The target is a coil-containing protein from Pseudomonadota bacteria. Its binding site is mostly helical and mixes acidic side chains with hydrophobic ones. The binder is a nanobody, numbered sequentially along its chain, not by an antibody scheme.

Target sequence: MDERLQKQRAVTEKLILEAASKIEGSTGFTEHKEFIVRNELGLALDALADYGKHCEVNADYWHLLKKAAEVMGLKEQVKEFRRKRQLARASAIQPGIQPDEPASGGSAG

Starting nanobody: DVQLVESGGGLVQPGGSLRLSCAASESTFSSYSRAWYRQGPGEQRELVAVIRSSGSTYYADSVKGRFTISRDNAKNMVYLLMSNLRPEDTAVYYCNRLFRGPWGQGTQVTVSS

Folding the sequences together gives this model.
Amino acid sequence: MDERLQKQRAVTEKLILEAASKIEGSTGFTEHKEFIVRNELGLALDALADYGKHCEVNADYWHLLKKAAEVMGLKEQVKEFRRKRQLARASAIQPGIQPDEPASGGSAG
Amino acid sequence: DVQLVESGGGLVQPGGSLRLSCAASESTFSSYSRAWYRQGPGEQRELVAVIRSSGSTYYADSVKGRFTISRDNAKNMVYLLMSNLRPEDTAVYYCNRLFRGPWGQGTQVTVSS
């Protein structure tokens, strides 16, 4: 038995469950739990990513999915989740709170 | 709302082929992973195949090498090409996404020995 692989699976599962905890209380989302019970951590990750595309989630959510993808060696998903994280960070500082978009000098009020 | 219309099922002999189609009405079709599920008589609904927005795929062990999932984002269509069908593939087939929305009516596939 490879203790390193067991550790990697445990870390992946913990990251997935932590991401899932950020959306607990959302209506009816349990699809990832079915995949975790079946030891299909890749499908659990896929279900959580689809949730994040459907519902608004923050950068911390995408960061957890990115970390899980890194531990699993899923290079293309790491790229995708990094991009989603950056987009979520940009949206959190959205200029829409500026009172005037032209060069009027950023009145905060 | 999402509407899902499955089609292409029917009666087929063992070893035969069918191509299932799924029309989805949602404007964000290309953003999601798409999936086929099936439910046999007296069984729970099970995941059969997934195609991700990236184009990469997953197949349940019971169908690997026999089924092919594909998608056409321009038409909002998902397909399941089923080859070398067996009686145990008899089921109602449903499409959905992995973050599941409301189910459609499904399409019946019957493989008679």

All structures and binding changes here are computed, and none is measured at the bench. Each mutant is made from, and compared with, the best design so far, called the baseline. Replaced residues belong to the nanobody, and the partners they touch belong to the target.

What does Tyr58Leu + Arg100Asn do? Tyr58 in CDR2 rests on the target's Leu43, while Arg100 in CDR3 forms salt bridges with Glu31 and Glu34.

Result: The pair is predicted to diminish binding, and the mutant has no reliable placement. Neutral asparagine cannot form salt bridges, a plausible cost, though losing the ring at 58 may also matter.

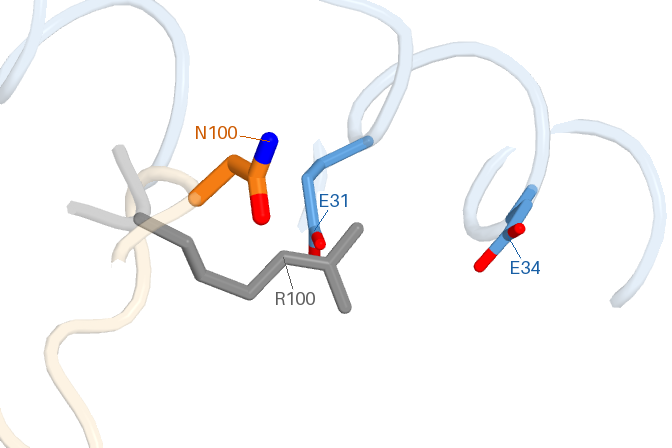
Arg100Asn near Glu31 and Glu34, with the old side chain gray, the new one orange and target residues blue. The close-ups each come from a single predicted structure, whose polar contacts are dashed; the text follows the consensus of the predictions, so the two can differ.

How does Leu98Ile + Phe99Leu fare? In CDR3, Leu98 lies against the target's Phe35, Asp46 and Ala47, and Phe99 against Phe29, Asp50, Tyr51 and His54.

Result: This mutant is predicted to boost binding and becomes the baseline. Both positions keep their partners and gain backbone hydrogen bonds to Asp50, although the binder's Tyr32 loses touch with His54. The reshaped hydrophobic pair may let the loop settle closer to that aspartate.

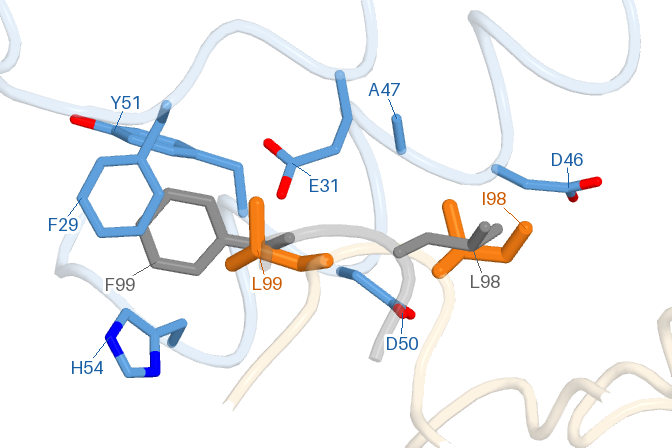
Leu98Ile + Phe99Leu among target residues including Phe29, Asp46, Ala47, Asp50, Tyr51 and His54.

What about Ser31Gly + Ser53Gly? Ser31 in CDR1 hydrogen-bonds through its backbone to the target's Lys53, and Ser53 in CDR2 hydrogen-bonds to Glu80.

Result: The change is predicted to diminish binding sharply, leaving the docking uncertain. Glycine has no hydroxyl to offer and may make both loops too flexible.

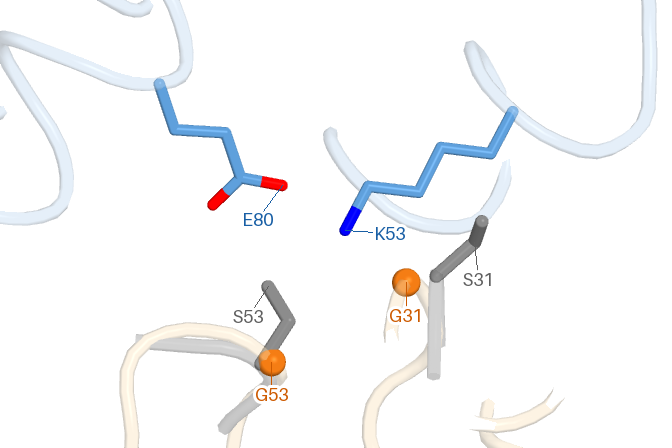
Ser31Gly + Ser53Gly overlaid on the baseline pose, with the target's Lys53 and Glu80.

What follows from Tyr32His + Ser33His in CDR1? Tyr32 leans on the target's Asp50 and Lys53, and the backbone of Ser33 hydrogen-bonds to Asp50.

Result: Binding is predicted to diminish greatly, with no dependable contacts to read. Histidine may be too polar at 32 or too bulky at 33.

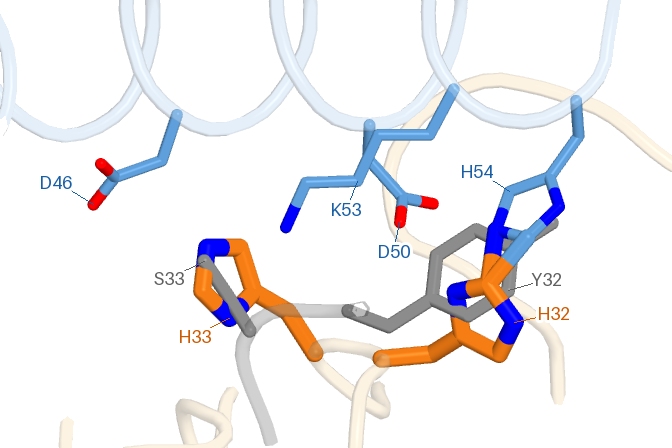
Tyr32His + Ser33His beside the target's Asp46, Asp50, Lys53 and His54.

How does the interface respond to Tyr32Arg + Ser54Thr? Tyr32 sits against the target's Asp50 and Lys53, while Ser54 in CDR2 touches Glu76.

Result: These replacements are predicted to diminish binding steeply, and the complex is poorly defined. Arginine might pair with Asp50, but it gives up a flat ring and brings positive charge near Lys53. The threonine's share is unknown.

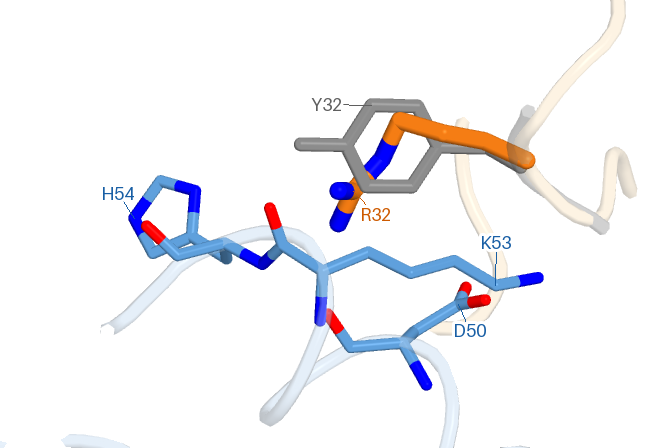
Tyr32Arg overlaid on the baseline pose, with the target's Asp50, Lys53 and His54.

And Tyr32Arg + Arg52Thr? Here the ring against Asp50 and Lys53 is replaced along with Arg52 of CDR2, which lies along the target's Asp46 and forms a salt bridge with it.

Result: This too is predicted to diminish binding heavily, without a trustworthy pose. Threonine is short and uncharged, so the lost salt bridge may add to any trouble at 32.

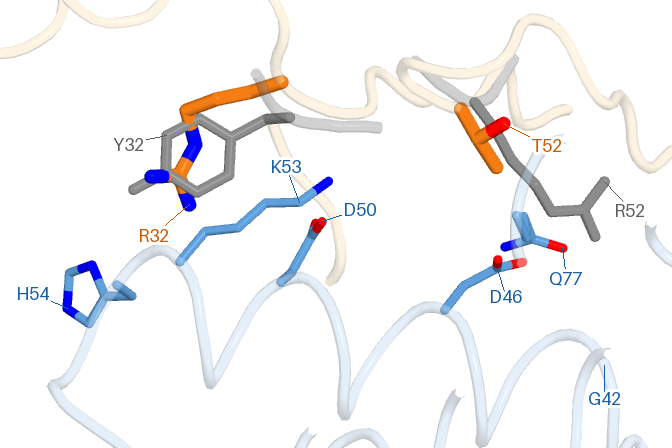
Tyr32Arg + Arg52Thr overlaid on the baseline pose, near the target's Asp46, Asp50, Lys53 and His54.

What happens with Arg97Tyr + Ile98Arg in CDR3? Arg97 only grazes the target's Asp50 and His54. Ile98 nestles against Phe35, Asp46 and Ala47, with its backbone bonded to Asp50.

Result: The mutant is predicted to diminish binding by a wide margin and finds no clear seat. A long, charged side chain at 98 probably suits the Phe35 and Ala47 patch poorly, even with Asp46 nearby.

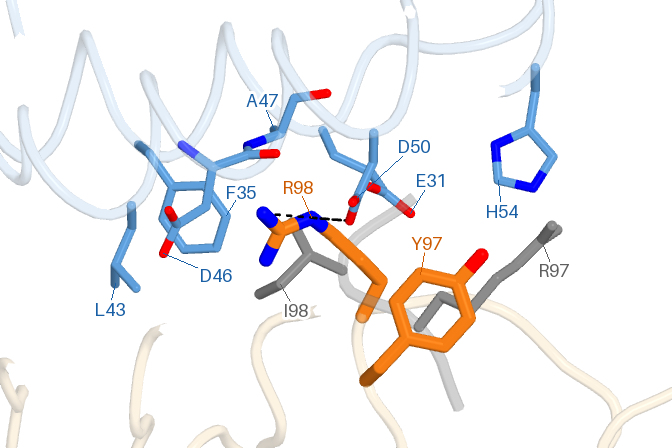
Arg97Tyr + Ile98Arg with target residues including Phe35, Asp46, Ala47, Asp50 and His54.

Where does Tyr32Phe + Arg52Lys lead? Tyr32 contacts the target's Asp50 and Lys53, and Arg52 pairs with Asp46. The replacements keep the ring and the charge, respectively.

Result: Together they are predicted to diminish binding strongly, and the placement is unreliable. Lysine may not reproduce the reach and hydrogen bonding of arginine's flat guanidinium group, but this mutant cannot separate that from the missing hydroxyl at 32.

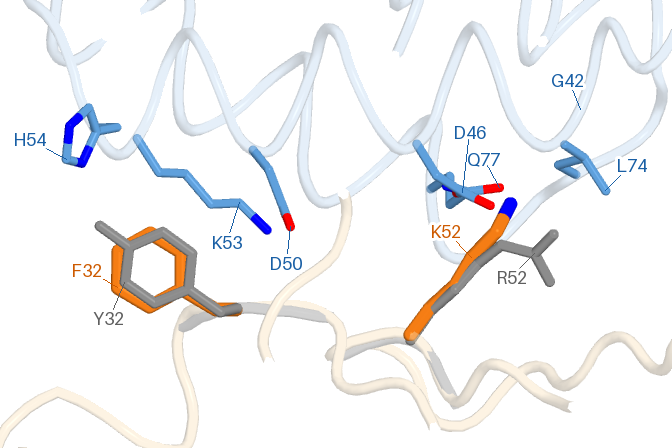
Tyr32Phe + Arg52Lys overlaid on the baseline pose, near the target's Asp46, Asp50, Lys53 and His54.

What does Ile98Leu + Arg100Phe bring? Ile98 touches the target's Phe35, Asp46, Ala47 and Asp50. Arg100 has salt bridges to Glu31 and Glu34, plus a backbone hydrogen bond to Glu31.

Result: It is predicted to diminish binding, and the new contacts are uncertain. Phenylalanine, like asparagine earlier, offers the glutamates no countercharge. Restoring leucine at 98 may also undo part of the previous gain.

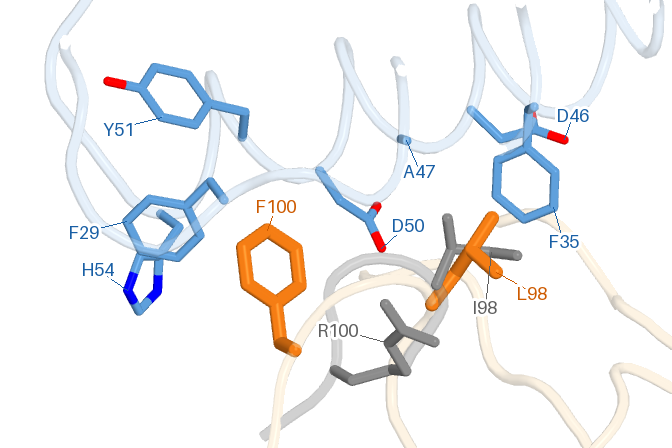
Ile98Leu + Arg100Phe overlaid on the baseline pose, with target residues including Phe29, Phe35, Asp46 and Asp50.

How about Ser53Phe + Ile98Thr? Ser53 hydrogen-bonds to the target's Glu80, while Ile98 covers Phe35, Asp46 and Ala47.

Result: Predicted binding diminishes drastically, and no convincing arrangement emerges. Each replacement looks mismatched, putting a hydrophobic ring by a carboxylate and a hydroxyl on a largely nonpolar patch.

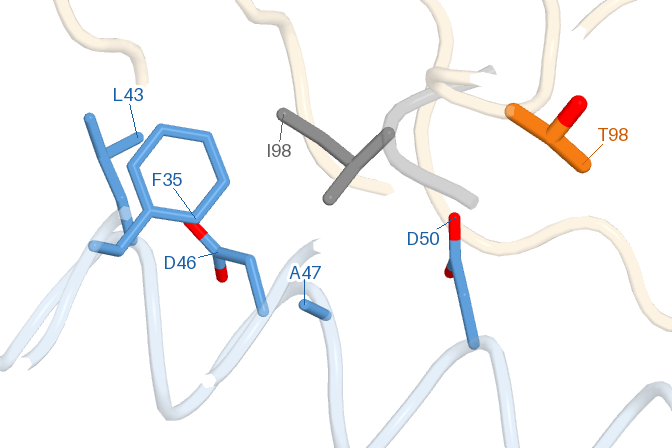
Ile98Thr overlaid on the baseline pose, with the target's Phe35, Leu43, Asp46, Ala47 and Asp50.

What is the effect of Arg52Tyr + Ile98Val? Both original residues touch the target's Asp46, Arg52 through a salt bridge, and Ile98 also reaches Phe35 and Ala47.

Result: The combination is predicted to diminish binding severely, with the pose left in doubt. Tyrosine removes the charge, and valine, one carbon smaller than isoleucine, may leave a gap.

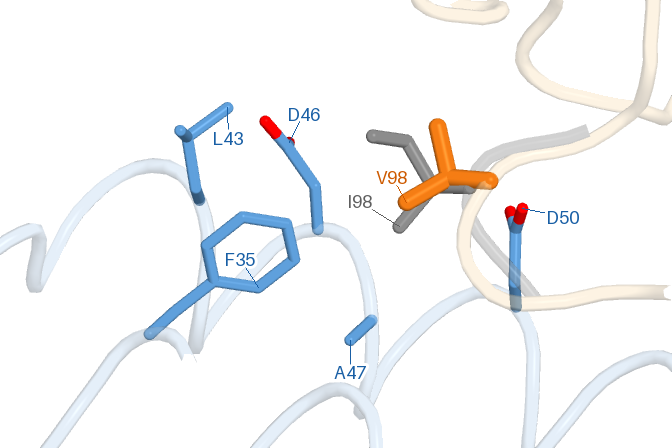
Ile98Val overlaid on the baseline pose, with the target's Phe35, Leu43, Asp46, Ala47 and Asp50.

What comes of Arg52Asn + Leu99Tyr? Arg52 pairs with the target's Asp46. Leu99 sits among Phe29, Asp50, Tyr51 and His54, with a backbone hydrogen bond to Asp50.

Result: This mutant is predicted to diminish binding greatly and cannot be placed with confidence. Asparagine forfeits the salt bridge. Phenylalanine fits at 99 in the starting design, so any harm from tyrosine may involve its hydroxyl.

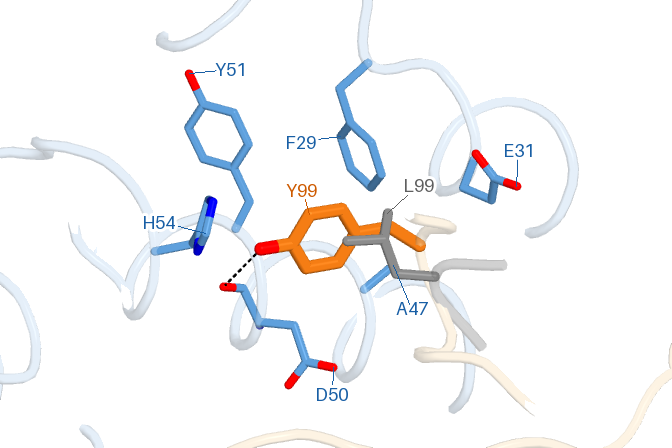
Leu99Tyr among target residues including Phe29, Asp50, Tyr51 and His54.

How does Tyr58Asn + Ile98Leu compare? Tyr58 rests on the target's Leu43, and Ile98 on Phe35, Asp46 and Ala47.

Result: It is predicted to diminish binding sharply, with no dependable pose. Leucine at 98 is compatible with the starting complex, so suspicion falls more on the small, polar asparagine, a poor cover for Leu43.

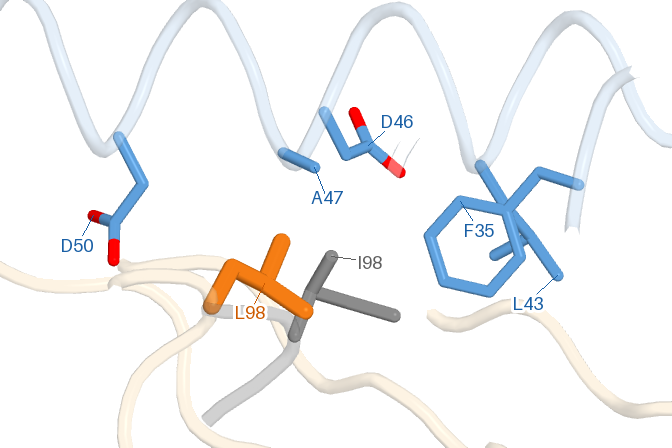
Ile98Leu beside the target's Phe35, Leu43, Asp46, Ala47 and Asp50.

What does Ser31Asp + Tyr32Phe do in CDR1? The backbone of Ser31 bonds to the target's Lys53, while Tyr32 leans on Asp50 and Lys53.

Result: The pair is predicted to boost binding and is carried forward as the baseline. Asp31 keeps the backbone bond, and Phe32 adds His54 to the ring's partners. The binder's Ser33 gains a hydrogen bond to Asp50, while Ser54 leaves Glu76. Negative charge near Lys53 may help, though no salt bridge appears. Since phenylalanine is accepted here, Arg52Lys is the likelier cause of the loss with Tyr32Phe + Arg52Lys.

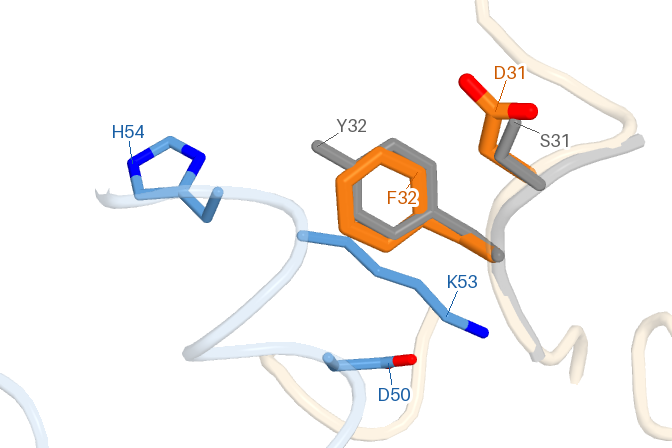
Ser31Asp + Tyr32Phe with the target's Asp50, Lys53 and His54.

What about Asp31Tyr + Leu99Lys? Asp31 has its backbone bond to the target's Lys53, and Leu99 now touches Phe29, Asp50 and His54.

Result: Binding is predicted to diminish steeply, and the docking becomes uncertain. Lysine probably pays a price for placing charge among the target's rings, and tyrosine removes any attraction between position 31 and Lys53.

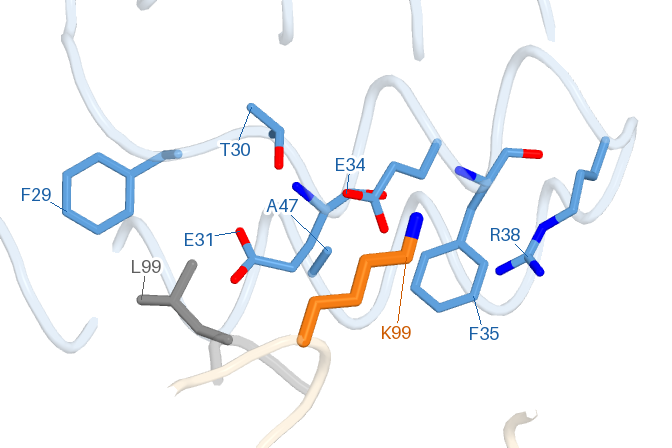
Leu99Lys overlaid on the baseline pose, with target residues including Phe29, Glu31, Glu34 and Phe35.

How does Arg52Lys + Leu99Tyr turn out? Arg52 holds its salt bridge to the target's Asp46 and also touches Gln77, while Leu99 lies against Phe29, Asp50 and His54.

Result: The replacements are predicted to diminish binding heavily, giving no credible pose. Either could be responsible, but every mutant lacking Arg52 has fared badly, suggesting that positive charge alone is not enough there.

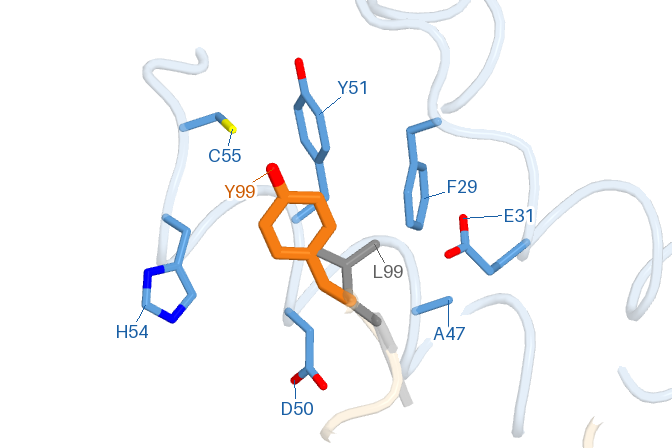
Leu99Tyr near target residues including Phe29, Ala47, Asp50, Tyr51 and His54.

What happens with Ser33Asn + Tyr58Trp? Ser33 hydrogen-bonds to the target's Asp50, and Tyr58 rests on Leu43.

Result: This mutant is predicted to boost binding and takes over as the baseline. Asn33 lies against Asp50, bonds to it through both side chain and backbone, and also hydrogen-bonds to the backbone of Asp46. Trp58 stays on Leu43. The amide's extra reach and the broader ring could each contribute.

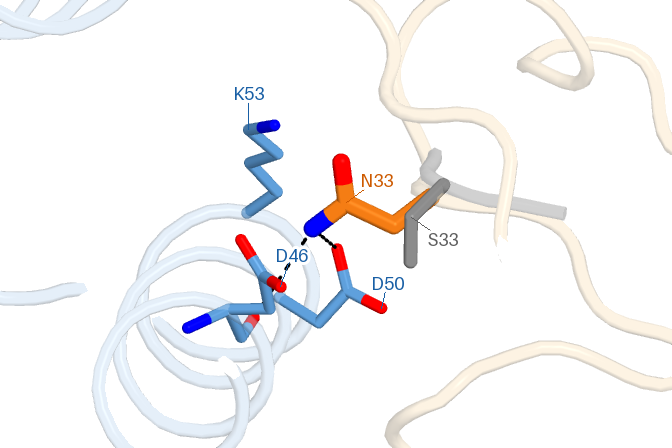
Ser33Asn with the target's Asp46, Asp50 and Lys53.

That mutant is the best design overall, carrying Ser31Asp + Tyr32Phe + Ser33Asn + Tyr58Trp + Leu98Ile + Phe99Leu. It is predicted to bind far better than the starting nanobody, with moderate confidence in the modelled interface.

Final nanobody: DVQLVESGGGLVQPGGSLRLSCAASESTFSDFNRAWYRQGPGEQRELVAVIRSSGSTWYADSVKGRFTISRDNAKNMVYLLMSNLRPEDTAVYYCNRILRGPWGQGTQVTVSS

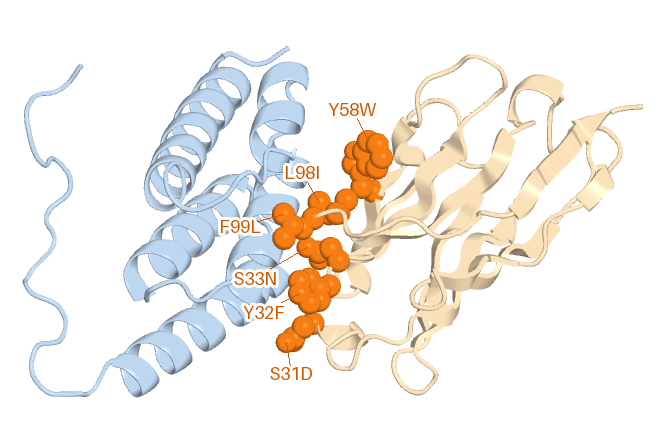
The whole final complex, with the target pale blue, the binder pale orange and side chains that differ from the start as orange spheres.

Because replacements come in pairs, the lesson at any one position remains an inference. The predictions favor a binder that surrounds the target's Asp50 with hydrogen bonds, from an asparagine at 33 and the CDR3 backbone at 99. They favor arginine at 52 for Asp46, arginine at 100 for Glu31 and Glu34, and a small hydroxyl side chain at 53 for Glu80. Aspartate at 31 suits the neighborhood of the target's Lys53.

For packing, they favor phenylalanine at 32 against Asp50, Lys53 and His54, isoleucine at 98 over Asp46 and Ala47, and leucine at 99 among Phe29, Tyr51 and His54. A large aromatic at 58 covers Leu43, alongside the unchanged framework residue Leu47, which also touches Phe35. The predictions argue against replacing Arg52 or Arg100, putting charged or polar side chains at 32, 98 or 99, shrinking the side chain at 58, and introducing glycines together at 31 and 53.